# A nanobody interface with the UPF0434 protein MBELCI_0233

Target, the alphaproteobacterial UPF0434 protein MBELCI_0233 (possibly one domain of it): MTDDPNLPGDLPPPPVPPVDPIPDPGPDPRAGRAAFDRRMLEALVCPQTQGPLTYDAERQELVSRAANLAYPIRGGIPVMLADEARALE

Starting binder, a 118-residue nanobody: QVQLVESGGGLVQAGGSLRLSCVVSGSSFDSPGMGWYRQAPGKQRELVAAIIFGDMKAYVDSVKGRFTISKDNAKKTVYLQMNSLKPEDTADYFCNLALSLYGDDEVWGQGTQVTVSS

Backbone model:
């Protein structure tokens, strides 16, 4: 994604596919399952522990303290793979 | 705690432009989800645009190409640039900020009215 008007932007990496299209929501603003739905955030759990994650905006990571891992977020998309994760100290 | 203050609404003729601002106070500006919703008279509140994980932008189809969401981290402000406004864009516009990944842990502003006259 290269057309972000917020320049100088961190552009998303090319190999990450786009998220689902923005839904055409009916009367419920939280309906639809495309690019943003607050309930989609609730589905994000640590793949090793199924436990909760903490968002670290500065590092762009989702932190699993139970697994001692921080999963990277690349272009706004979490990479939930242990071999991509940073080990916590 | 976290507070949201919207501004920039008003009366504008169709085809015109407005820029909404949402100033975030507190320690939660680095939210996993920031966005603008709107509610027209007699209708339910609907998503307009969102920034997900500080980077990914999402828009409802009816505003694509006309509205742009952005943020300024230094000013702790989320913007909605609204171009080519149509009467159907008339609504109260609300800023929303997710405080966590889970639950309904969120903050809403009090809203700013946008009225688009033909």
């Amino acid at each position: 994604m290269t057309d972000d008007p917020n320049l100088p932007g961190d552009l998303p990496p090319p190999p990450v596919p786009p998220v689902d299209p923005i839904p055409d929501p009916g009367p419920d603003p939280r309906a639809g399952r495309a690019a943003f739905d607050r309930r989609m955030l609730e589905a994000l759990v640590c793949p090793q522990t199924q436990g909760p994650l903490t968002y670290d905006a500065e590092r762009q990571e989702l932190v699993s303290r139970a697994a001692n891992l921080a999963y990277p977020i690349r272009g706004g998309i979490p990479v939930m793979l242990a071999d991509e994760a940073r080990a916590l100290e | 705690q976290v507070q949201l203050v919207e501004s920039g609404g008003g009366l504008v003729q169709a085809g015109g432009s407005l820029r909404l601002s949402c100033v975030v106070s507190g320690s939660s500006f680095d939210s996993p989800g920031m966005g603008w919703y709107r509610q027209a008279p007699g209708k339910q509140r609907e998503l307009v645009a969102a920034i997900i994980f500080g980077d990914m932008k999402a828009y409802v189809d009816s505003v694509k190409g006309r509205f742009t969401i952005s943020k300024d981290n230094a000013k702790k402000t989320v913007y909605l640039q609204m171009n080519s406004l149509k009467p159907e864009d008339t609504a109260d516009y609300f800023c929303n900020l997710a405080l966590s990944l889970y639950g309904d842990d969120e903050v809403w502003g009090q809203g700013t009215q946008v009225t688009v006259s033909s």

The site combined the target's helical residues Arg38, Leu41 and Glu42 with strand residues, including Tyr55, Leu62 and Ile73, and loop residues, including Phe36, Leu44, Leu53 and Gly75 to Pro78. All structures and binding effects described here came from computation, not measurement. Numbering is sequential along each chain rather than by an antibody scheme.

Each candidate was made from the best design so far, called the reference, and compared with it. Replacements always refer to the binder and were carried forward only where stated.

## CDR3 and the CDR2 loop

The first candidate combined p.Tyr59Phe and p.Tyr102Val. Tyr59 had no stable contact, while Tyr102 lay against target Glu42 and Pro52 and hydrogen-bonded to the backbone of Leu44 and Leu53. As a result of the pair, predicted affinity was lost. No reliable complex emerged. Valine cannot form those side-chain hydrogen bonds, but neither replacement was tested alone.

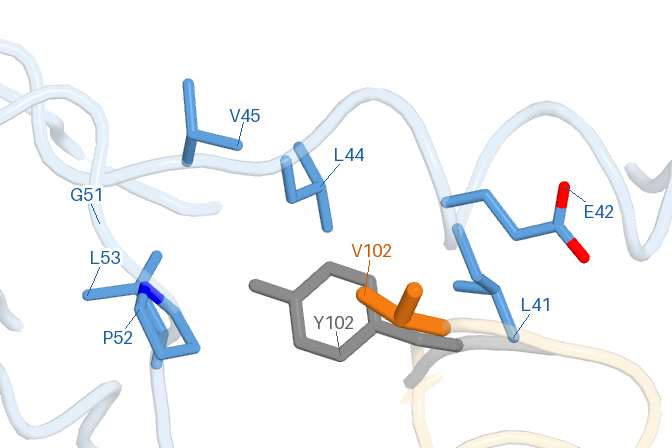
Replacement p.Tyr102Val overlaid on the reference pose near target Glu42, Leu44, Pro52 and Leu53, with the old side chain gray, the new one orange and target residues blue. These views use one predicted model apiece and draw its polar contacts as dashes; only those that persist from model to model count as bonds in the text.

Next, p.Gly103Pro changed a CDR3 glycine whose backbone hydrogen-bonded to target Arg38 and Glu42. Once it was introduced, the nanobody became a tighter binder in the model and the new reference. The pose shifted, and Pro103 rested against Glu42, while binder Tyr102 lost its Glu42 contact and its hydrogen bonds. A stiffer loop may have outweighed those losses.

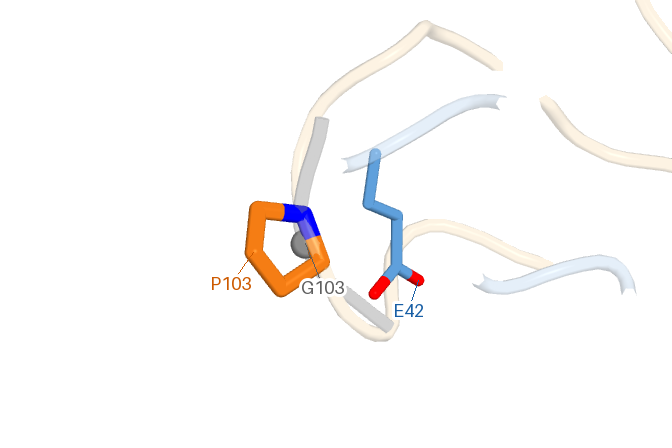
Replacement p.Gly103Pro beside target Glu42, with the old binder overlaid on the new pose.

In CDR2, p.Asp55Gly removed a side chain that touched target Gly75. This candidate was predicted to bind far more loosely. It could not be placed with confidence, perhaps because glycine both gave up the contact and made the loop more flexible.

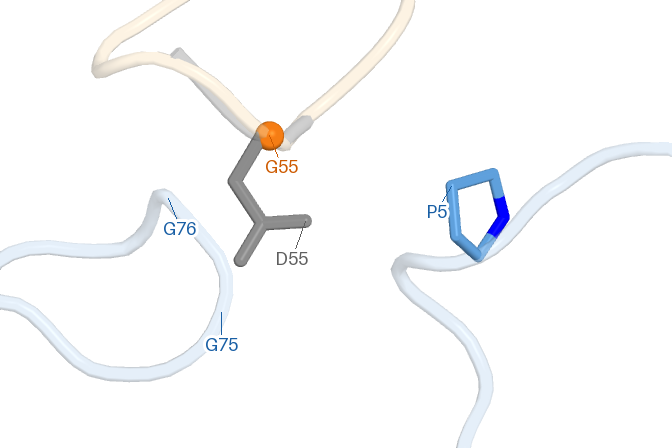
Replacement p.Asp55Gly overlaid on the reference pose near target Gly75 and Gly76.

The following candidate carried p.Ser31Ile, p.Asp55His and p.Leu101Tyr. Ser31 grazed target Tyr55, Asp55 met Gly75, and Leu101 sat against Leu41 and Leu53. Computed binding deteriorated sharply. No dependable pose was found. A larger, more polar tyrosine may have suited the leucine patch poorly, although either other replacement could have been responsible.

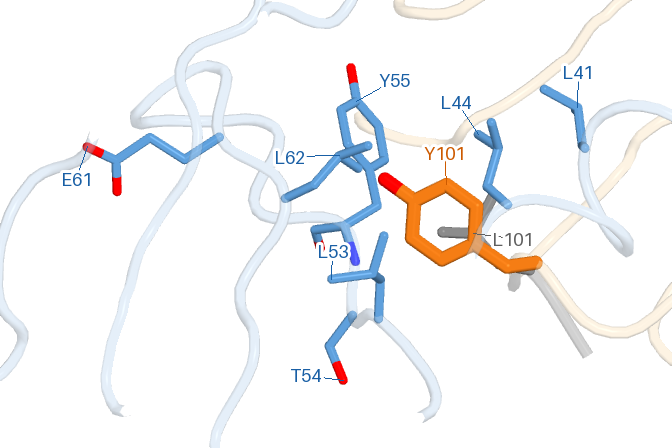
Replacement p.Leu101Tyr overlaid on the reference pose among target Leu41, Leu44, Leu53 and Tyr55.

## The Phe36–Leu41 patch and its surroundings

Replacements p.Gly33Met and p.Asp55Arg altered a CDR1 glycine that scarcely reached target Leu41 and the aspartate beside target Gly75. Together they tended to improve predicted binding, and the candidate became the reference. In a shifted pose, Met33 lay across target Phe36, Arg38 and Leu41, whereas Arg55 only brushed Gln60, Gly75 and Gly76.

Elsewhere, binder Phe53 gained a backbone hydrogen bond to target Gln60, binder Asp104 was no longer close to the like charge of target Glu42, and binder Ala50 left target Phe36. Methionine plausibly filled a hydrophobic gap, but its contribution was not isolated.

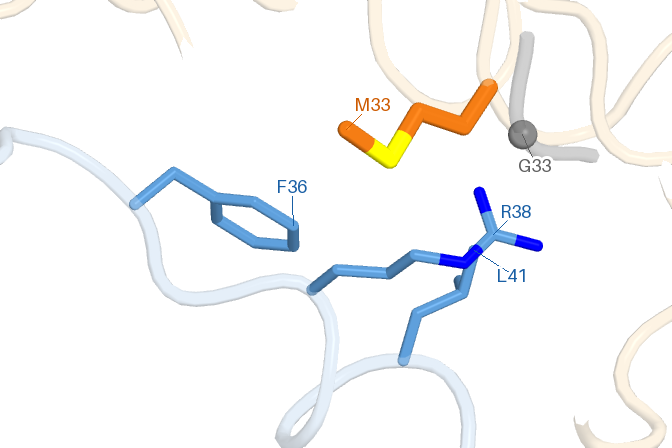
Replacement p.Gly33Met with target Phe36, Arg38 and Leu41.

Another candidate joined p.Asp30Arg, p.Met33Glu and p.Asn96Lys. Asp30 touched target Ala57, Met33 covered the Phe36 patch, and Asn96 hydrogen-bonded to Arg38. With these replacements, modelled association seemed to deteriorate severely. The pose moved, and Arg30 added a salt bridge to target Glu58. However, Glu33 retained only Phe36, and Lys96 brought a positive charge near Arg38. Lost hydrophobic cover and repulsion probably outweighed the salt bridge.

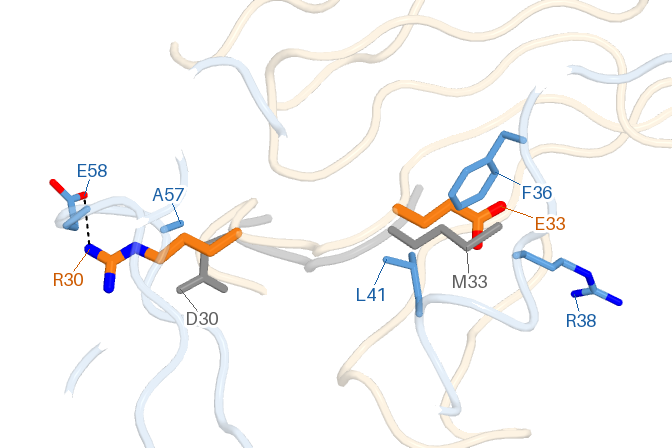
Replacements p.Met33Glu and p.Asp30Arg with target Phe36, Arg38, Leu41, Ala57 and Glu58.

## The hydrophobic pocket and its rim

Replacements p.Phe53Trp and p.Arg55Tyr both lay in CDR2. Phe53 occupied a pocket formed by target Leu41, Leu44, Tyr55, Leu62, Ile73, Gly76 and Pro78, with backbone hydrogen bonds to Tyr55 and Gln60. Arg55 skimmed the rim. Much of the predicted affinity was lost as a result. The complex was not reliably modelled; tryptophan may have been too large for the pocket, though Tyr55 in the binder could also have contributed.

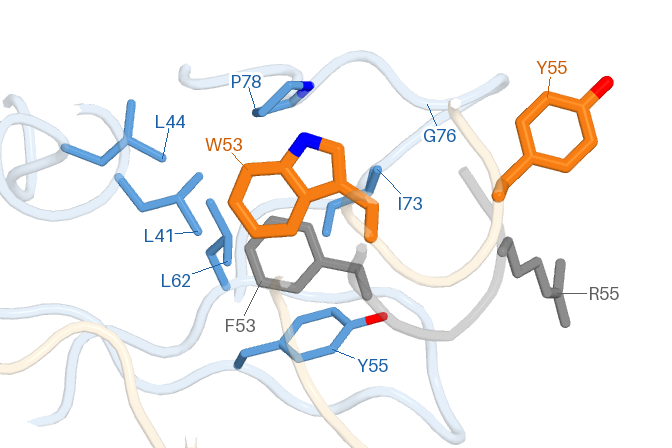
Replacements p.Phe53Trp and p.Arg55Tyr with target Leu41, Leu44, Tyr55, Leu62 and Ile73.

The pair p.Arg55Leu and p.Leu101Arg changed the arginine near target Gln60 and the leucine against target Leu41 and Leu53. Once both were introduced, the nanobody was expected to be a much weaker binder. No credible pose resulted. Placing a charge against the target's leucines was one likely cost.

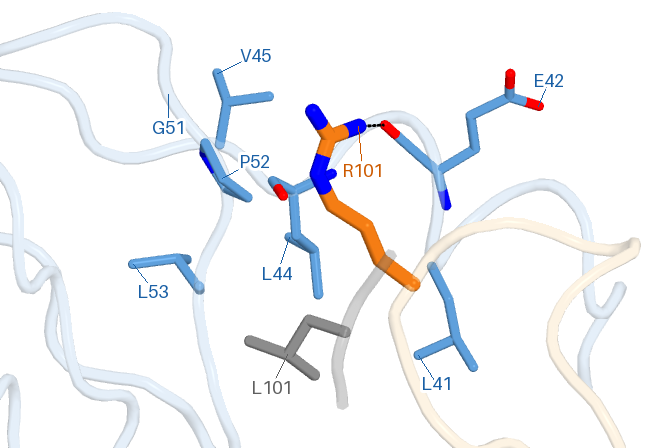
Replacement p.Leu101Arg with target Leu41, Glu42, Leu44 and Leu53.

Replacements p.Phe53Asp and p.Gly54Tyr exchanged the pocket phenylalanine and its neighbor, which lightly touched target Tyr55. The candidate bound far more loosely in the prediction. Its placement was uncertain. Burying a carboxylate among hydrophobic side chains is costly, and tyrosine may have strained a backbone shape suited to glycine.

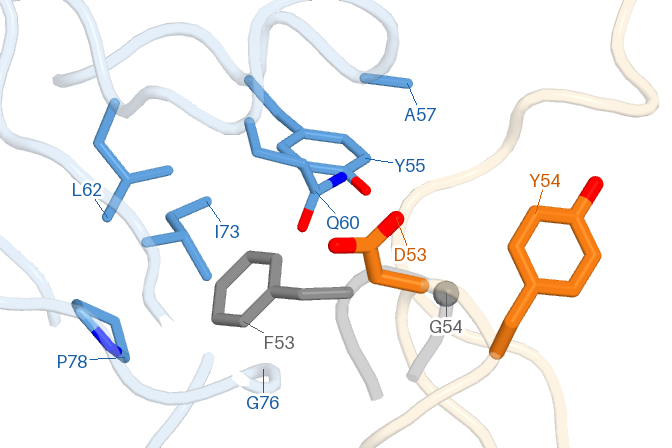
Replacements p.Phe53Asp and p.Gly54Tyr overlaid on the reference pose near target Tyr55, Gln60, Leu62 and Ile73.

The single replacement p.Lys57Ile changed a CDR2 residue with no persistent target contact. Computed binding held steady, and the reference was kept. In a shifted pose, Ile57 grazed target Pro23, binder Arg19 met target Pro13, and binder Phe53 lost its hydrogen bond to target Gln60. These peripheral contacts apparently offered no net benefit.

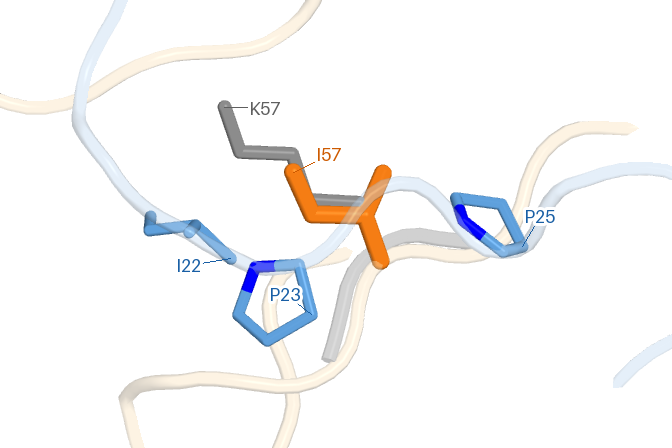
Replacement p.Lys57Ile near target Ile22, Pro23 and Pro25, with the old binder overlaid on the new pose.

In CDR3, p.Leu101Phe and p.Asp104Leu replaced the leucine on target Leu41 and Leu53 and an aspartate in marginal contact with Glu42. The combination tended to worsen predicted binding. Phe101 reached target Leu41, Leu44 and Tyr55, while Leu104 lay along Arg38, Arg39 and Glu42 and formed a backbone hydrogen bond to Glu42.

Despite these and other added contacts, the shift in pose cost binder Phe53 its Leu41 contact and Gln60 hydrogen bond, and separated binder Pro103 from Glu42. The new ring may have competed with Phe53 for the same surface.

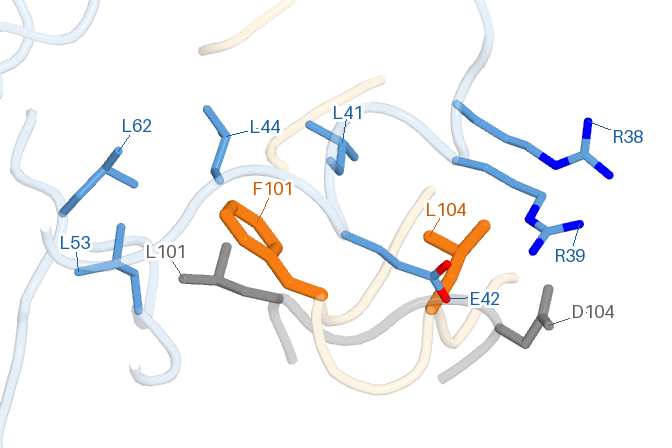
Replacements p.Leu101Phe and p.Asp104Leu with target Arg38, Arg39, Leu41, Glu42 and Leu44.

## Contacts around target Phe36 and Tyr55

Replacement p.Ile52Asp changed a CDR2 side chain that rested on target Phe36. With it, modelled association seemed to deteriorate greatly. No trustworthy pose remained. Because the replacement stood alone, it suggested that covering this aromatic ring called for a nonpolar side chain.

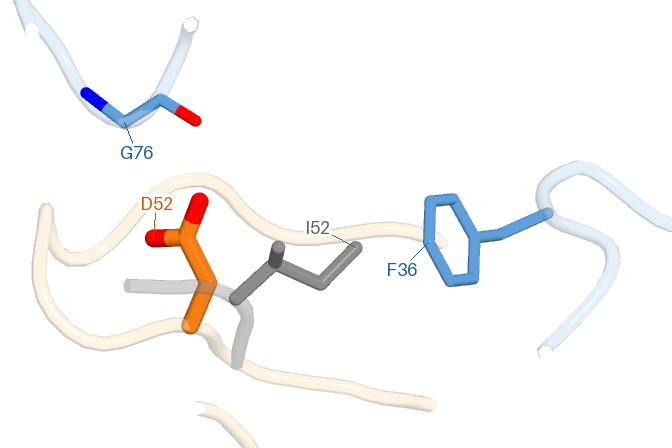
Replacement p.Ile52Asp overlaid on the reference pose near target Phe36 and Gly76.

The next candidate comprised p.Asp30Asn, p.Ile52Leu and p.Leu101Phe, at positions touching target Ala57, Phe36, and Leu41 with Leu53, respectively. As a result, predicted affinity fell. Asn30 hydrogen-bonded to the Ala57 backbone, Leu52 kept Phe36, and Phe101 spread onto Leu44, Thr54, Tyr55 and Leu62. As the pose moved, binder Phe53 lost target Leu44 and Leu62, and binder Tyr102 lost target Pro52. Phe101 again appeared to take surface from Phe53 rather than complement it.

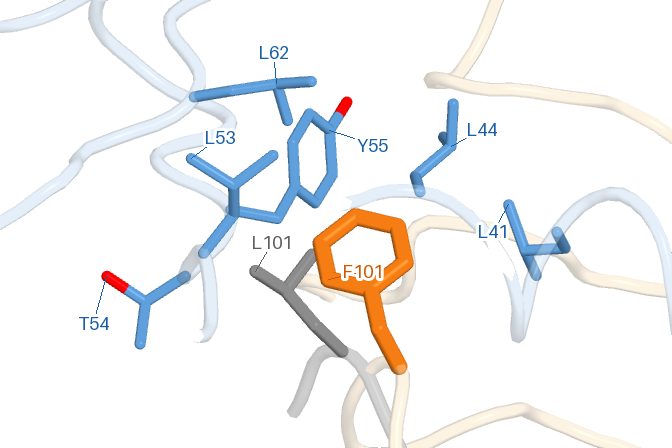
Replacement p.Leu101Phe with target Leu41, Leu44, Leu53, Tyr55 and Leu62.

Replacements p.Ser31Met and p.Ile52Met altered the serine at the edge of target Tyr55 and the isoleucine on Phe36. Once they were introduced, the design became a far weaker binder by prediction. It had no well-defined pose. Hydrophobicity alone may not have sufficed at position 52, or position 31 may have lacked room.

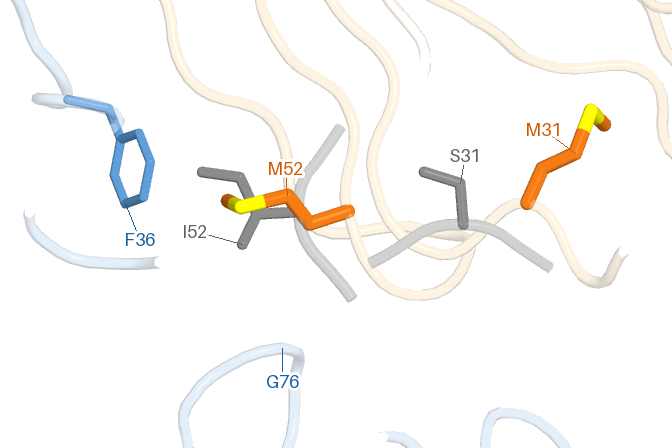
Replacements p.Ile52Met and p.Ser31Met overlaid on the reference pose, with target Phe36 and Gly76.

The pair p.Met33Leu and p.Ala58Pro changed residues that both touched target Phe36, with Met33 also meeting Arg38 and Leu41. This candidate was predicted to bind much like the reference, which was retained. The pose shifted, but both new residues kept their predecessors' partners, suggesting tolerance for these nonpolar exchanges.

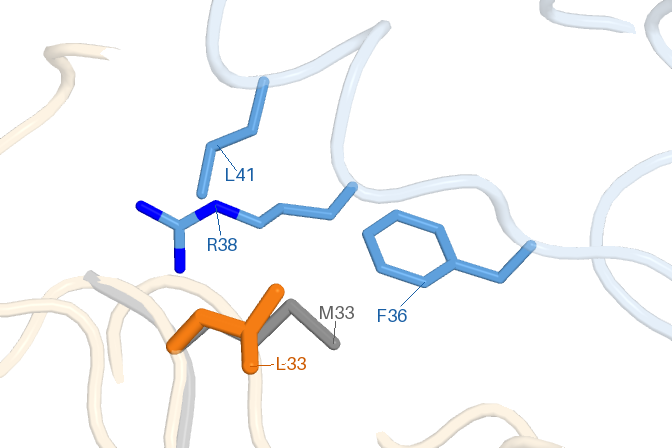
Replacement p.Met33Leu with target Phe36, Arg38 and Leu41, the old binder overlaid on the new pose.

Replacements p.Pro32Ile and p.Tyr59Leu removed a proline lying against target Tyr55 and a tyrosine that just reached Ala35. Computed binding deteriorated markedly. The binder could not be positioned reliably. Proline may have shaped CDR1 as well as contacting the ring, but the two effects were not separated from that of Leu59.

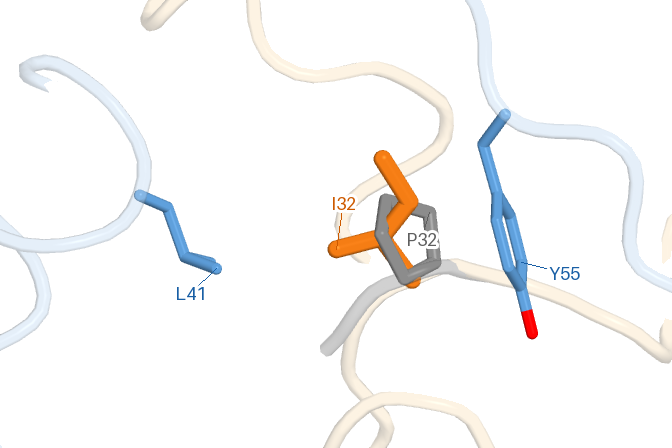
Replacement p.Pro32Ile with target Leu41 and Tyr55.

## Across the three binding loops

Replacements p.Phe53Val and p.Pro103Phe changed the pocket residue and the proline beside target Glu42. They tended to worsen predicted binding substantially. No convincing complex formed. Valine would probably underfill the pocket, and phenylalanine would release the restraint on CDR3.

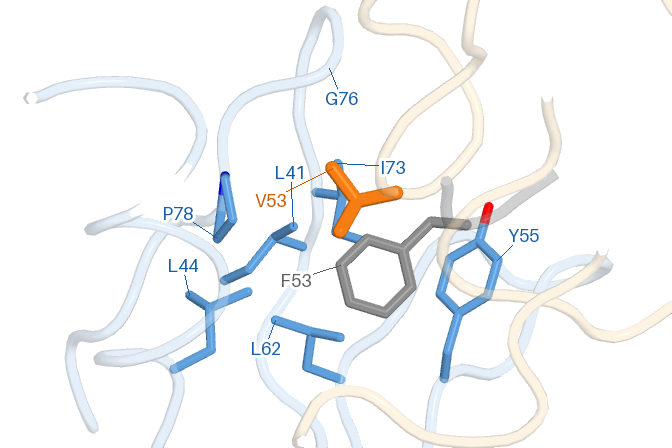
Replacement p.Phe53Val with target Leu41, Leu44, Tyr55, Leu62, Ile73 and Pro78.

Another candidate combined p.Met56Arg, p.Ala98Leu and p.Tyr102Arg. Met56 lay against target Gly76, Ala98 grazed Arg38, and Tyr102 touched Pro52. With these replacements, modelled association seemed to improve, and the candidate became the reference. In the shifted pose, Arg56 kept Gly76, Leu98 brushed Arg38 and Leu41, and Arg102 had no lasting contact; binder Pro103 left target Glu42. The contacts did not explain the gain, though they showed that Tyr102 was dispensable in this background.

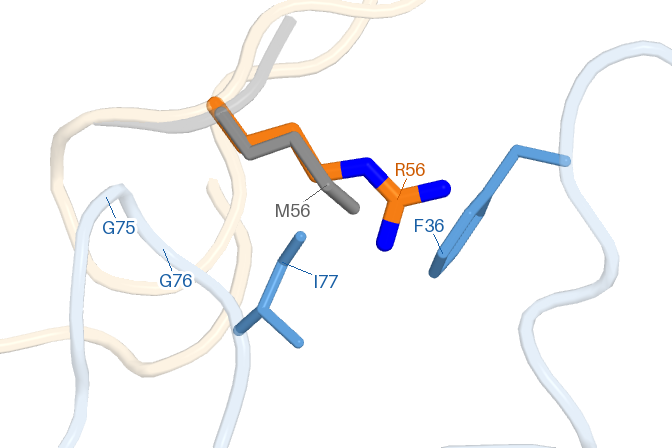
Replacement p.Met56Arg with target Phe36, Gly75, Gly76 and Ile77.

Replacements p.Asp30Ala, p.Pro32Trp and p.Tyr59Ile changed residues touching target Ala57, Tyr55 and, faintly, Ala35. Predicted affinity dropped steeply as a result. No secure pose was obtained. Losing Pro32 may again have disturbed CDR1, although every candidate that replaced Tyr59 had also fared worse.

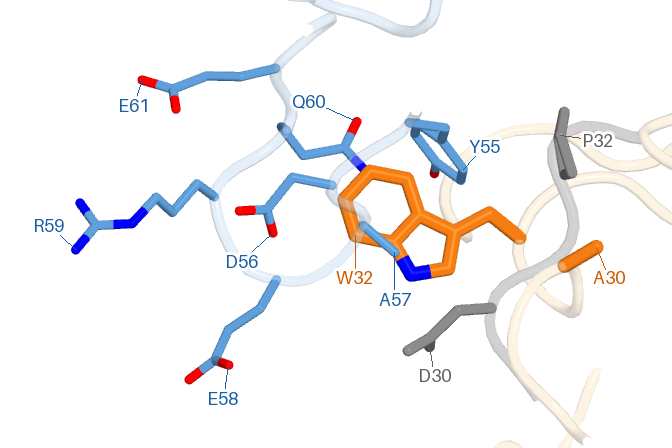
Replacements p.Pro32Trp and p.Asp30Ala overlaid on the reference pose near target Tyr55, Ala57 and Glu58.

## The resulting interface

The best design carried p.Gly33Met, p.Asp55Arg, p.Met56Arg, p.Ala98Leu, p.Tyr102Arg and p.Gly103Pro. It was predicted to bind far better than the starting nanobody, with moderate confidence in the modelled interface.

Final sequence: QVQLVESGGGLVQAGGSLRLSCVVSGSSFDSPMMGWYRQAPGKQRELVAAIIFGRRKAYVDSVKGRFTISKDNAKKTVYLQMNSLKPEDTADYFCNLLLSLRPDDEVWGQGTQVTVSS

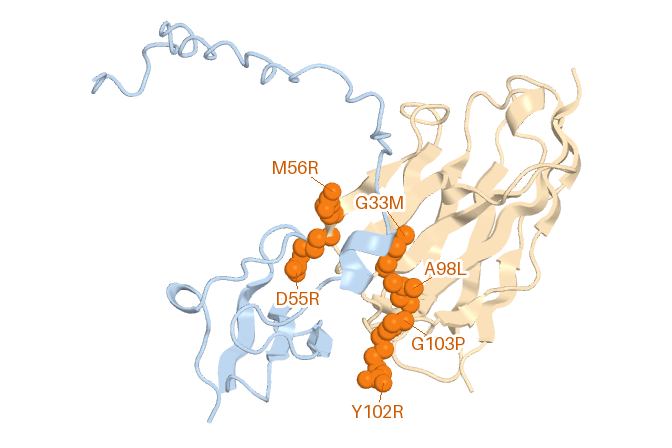
The final complex, with the target pale blue, the binder pale orange and side chains that differ from the start as orange spheres.

The predictions favored a hydrophobic core built on binder Phe53, in the target pocket lined by Leu41, Leu44, Tyr55, Leu62 and Ile73. Beside it, they favored binder Leu101 against target Leu41 and Leu53. Target Phe36 was best covered by nonpolar side chains: methionine or leucine at binder position 33 and Ile52, supported by Leu47 and Ala58.

At the edges, the favored binder met target Arg38 with a hydrogen bond from Asn96 and a salt bridge from Glu106, and its Arg55 hydrogen-bonded to target Gln60. It kept Pro32 against target Tyr55 and used Pro103, probably to shape CDR3.

The predictions argued against charges at binder positions 33, 52, 53 and 101, a positive charge facing target Arg38, glycine at binder position 55, resizing Phe53, and aromatic rings at position 101 that could crowd it. Of these cautions, only those against Asp52 and Gly55 rested on single replacements; the others were inferred from combinations.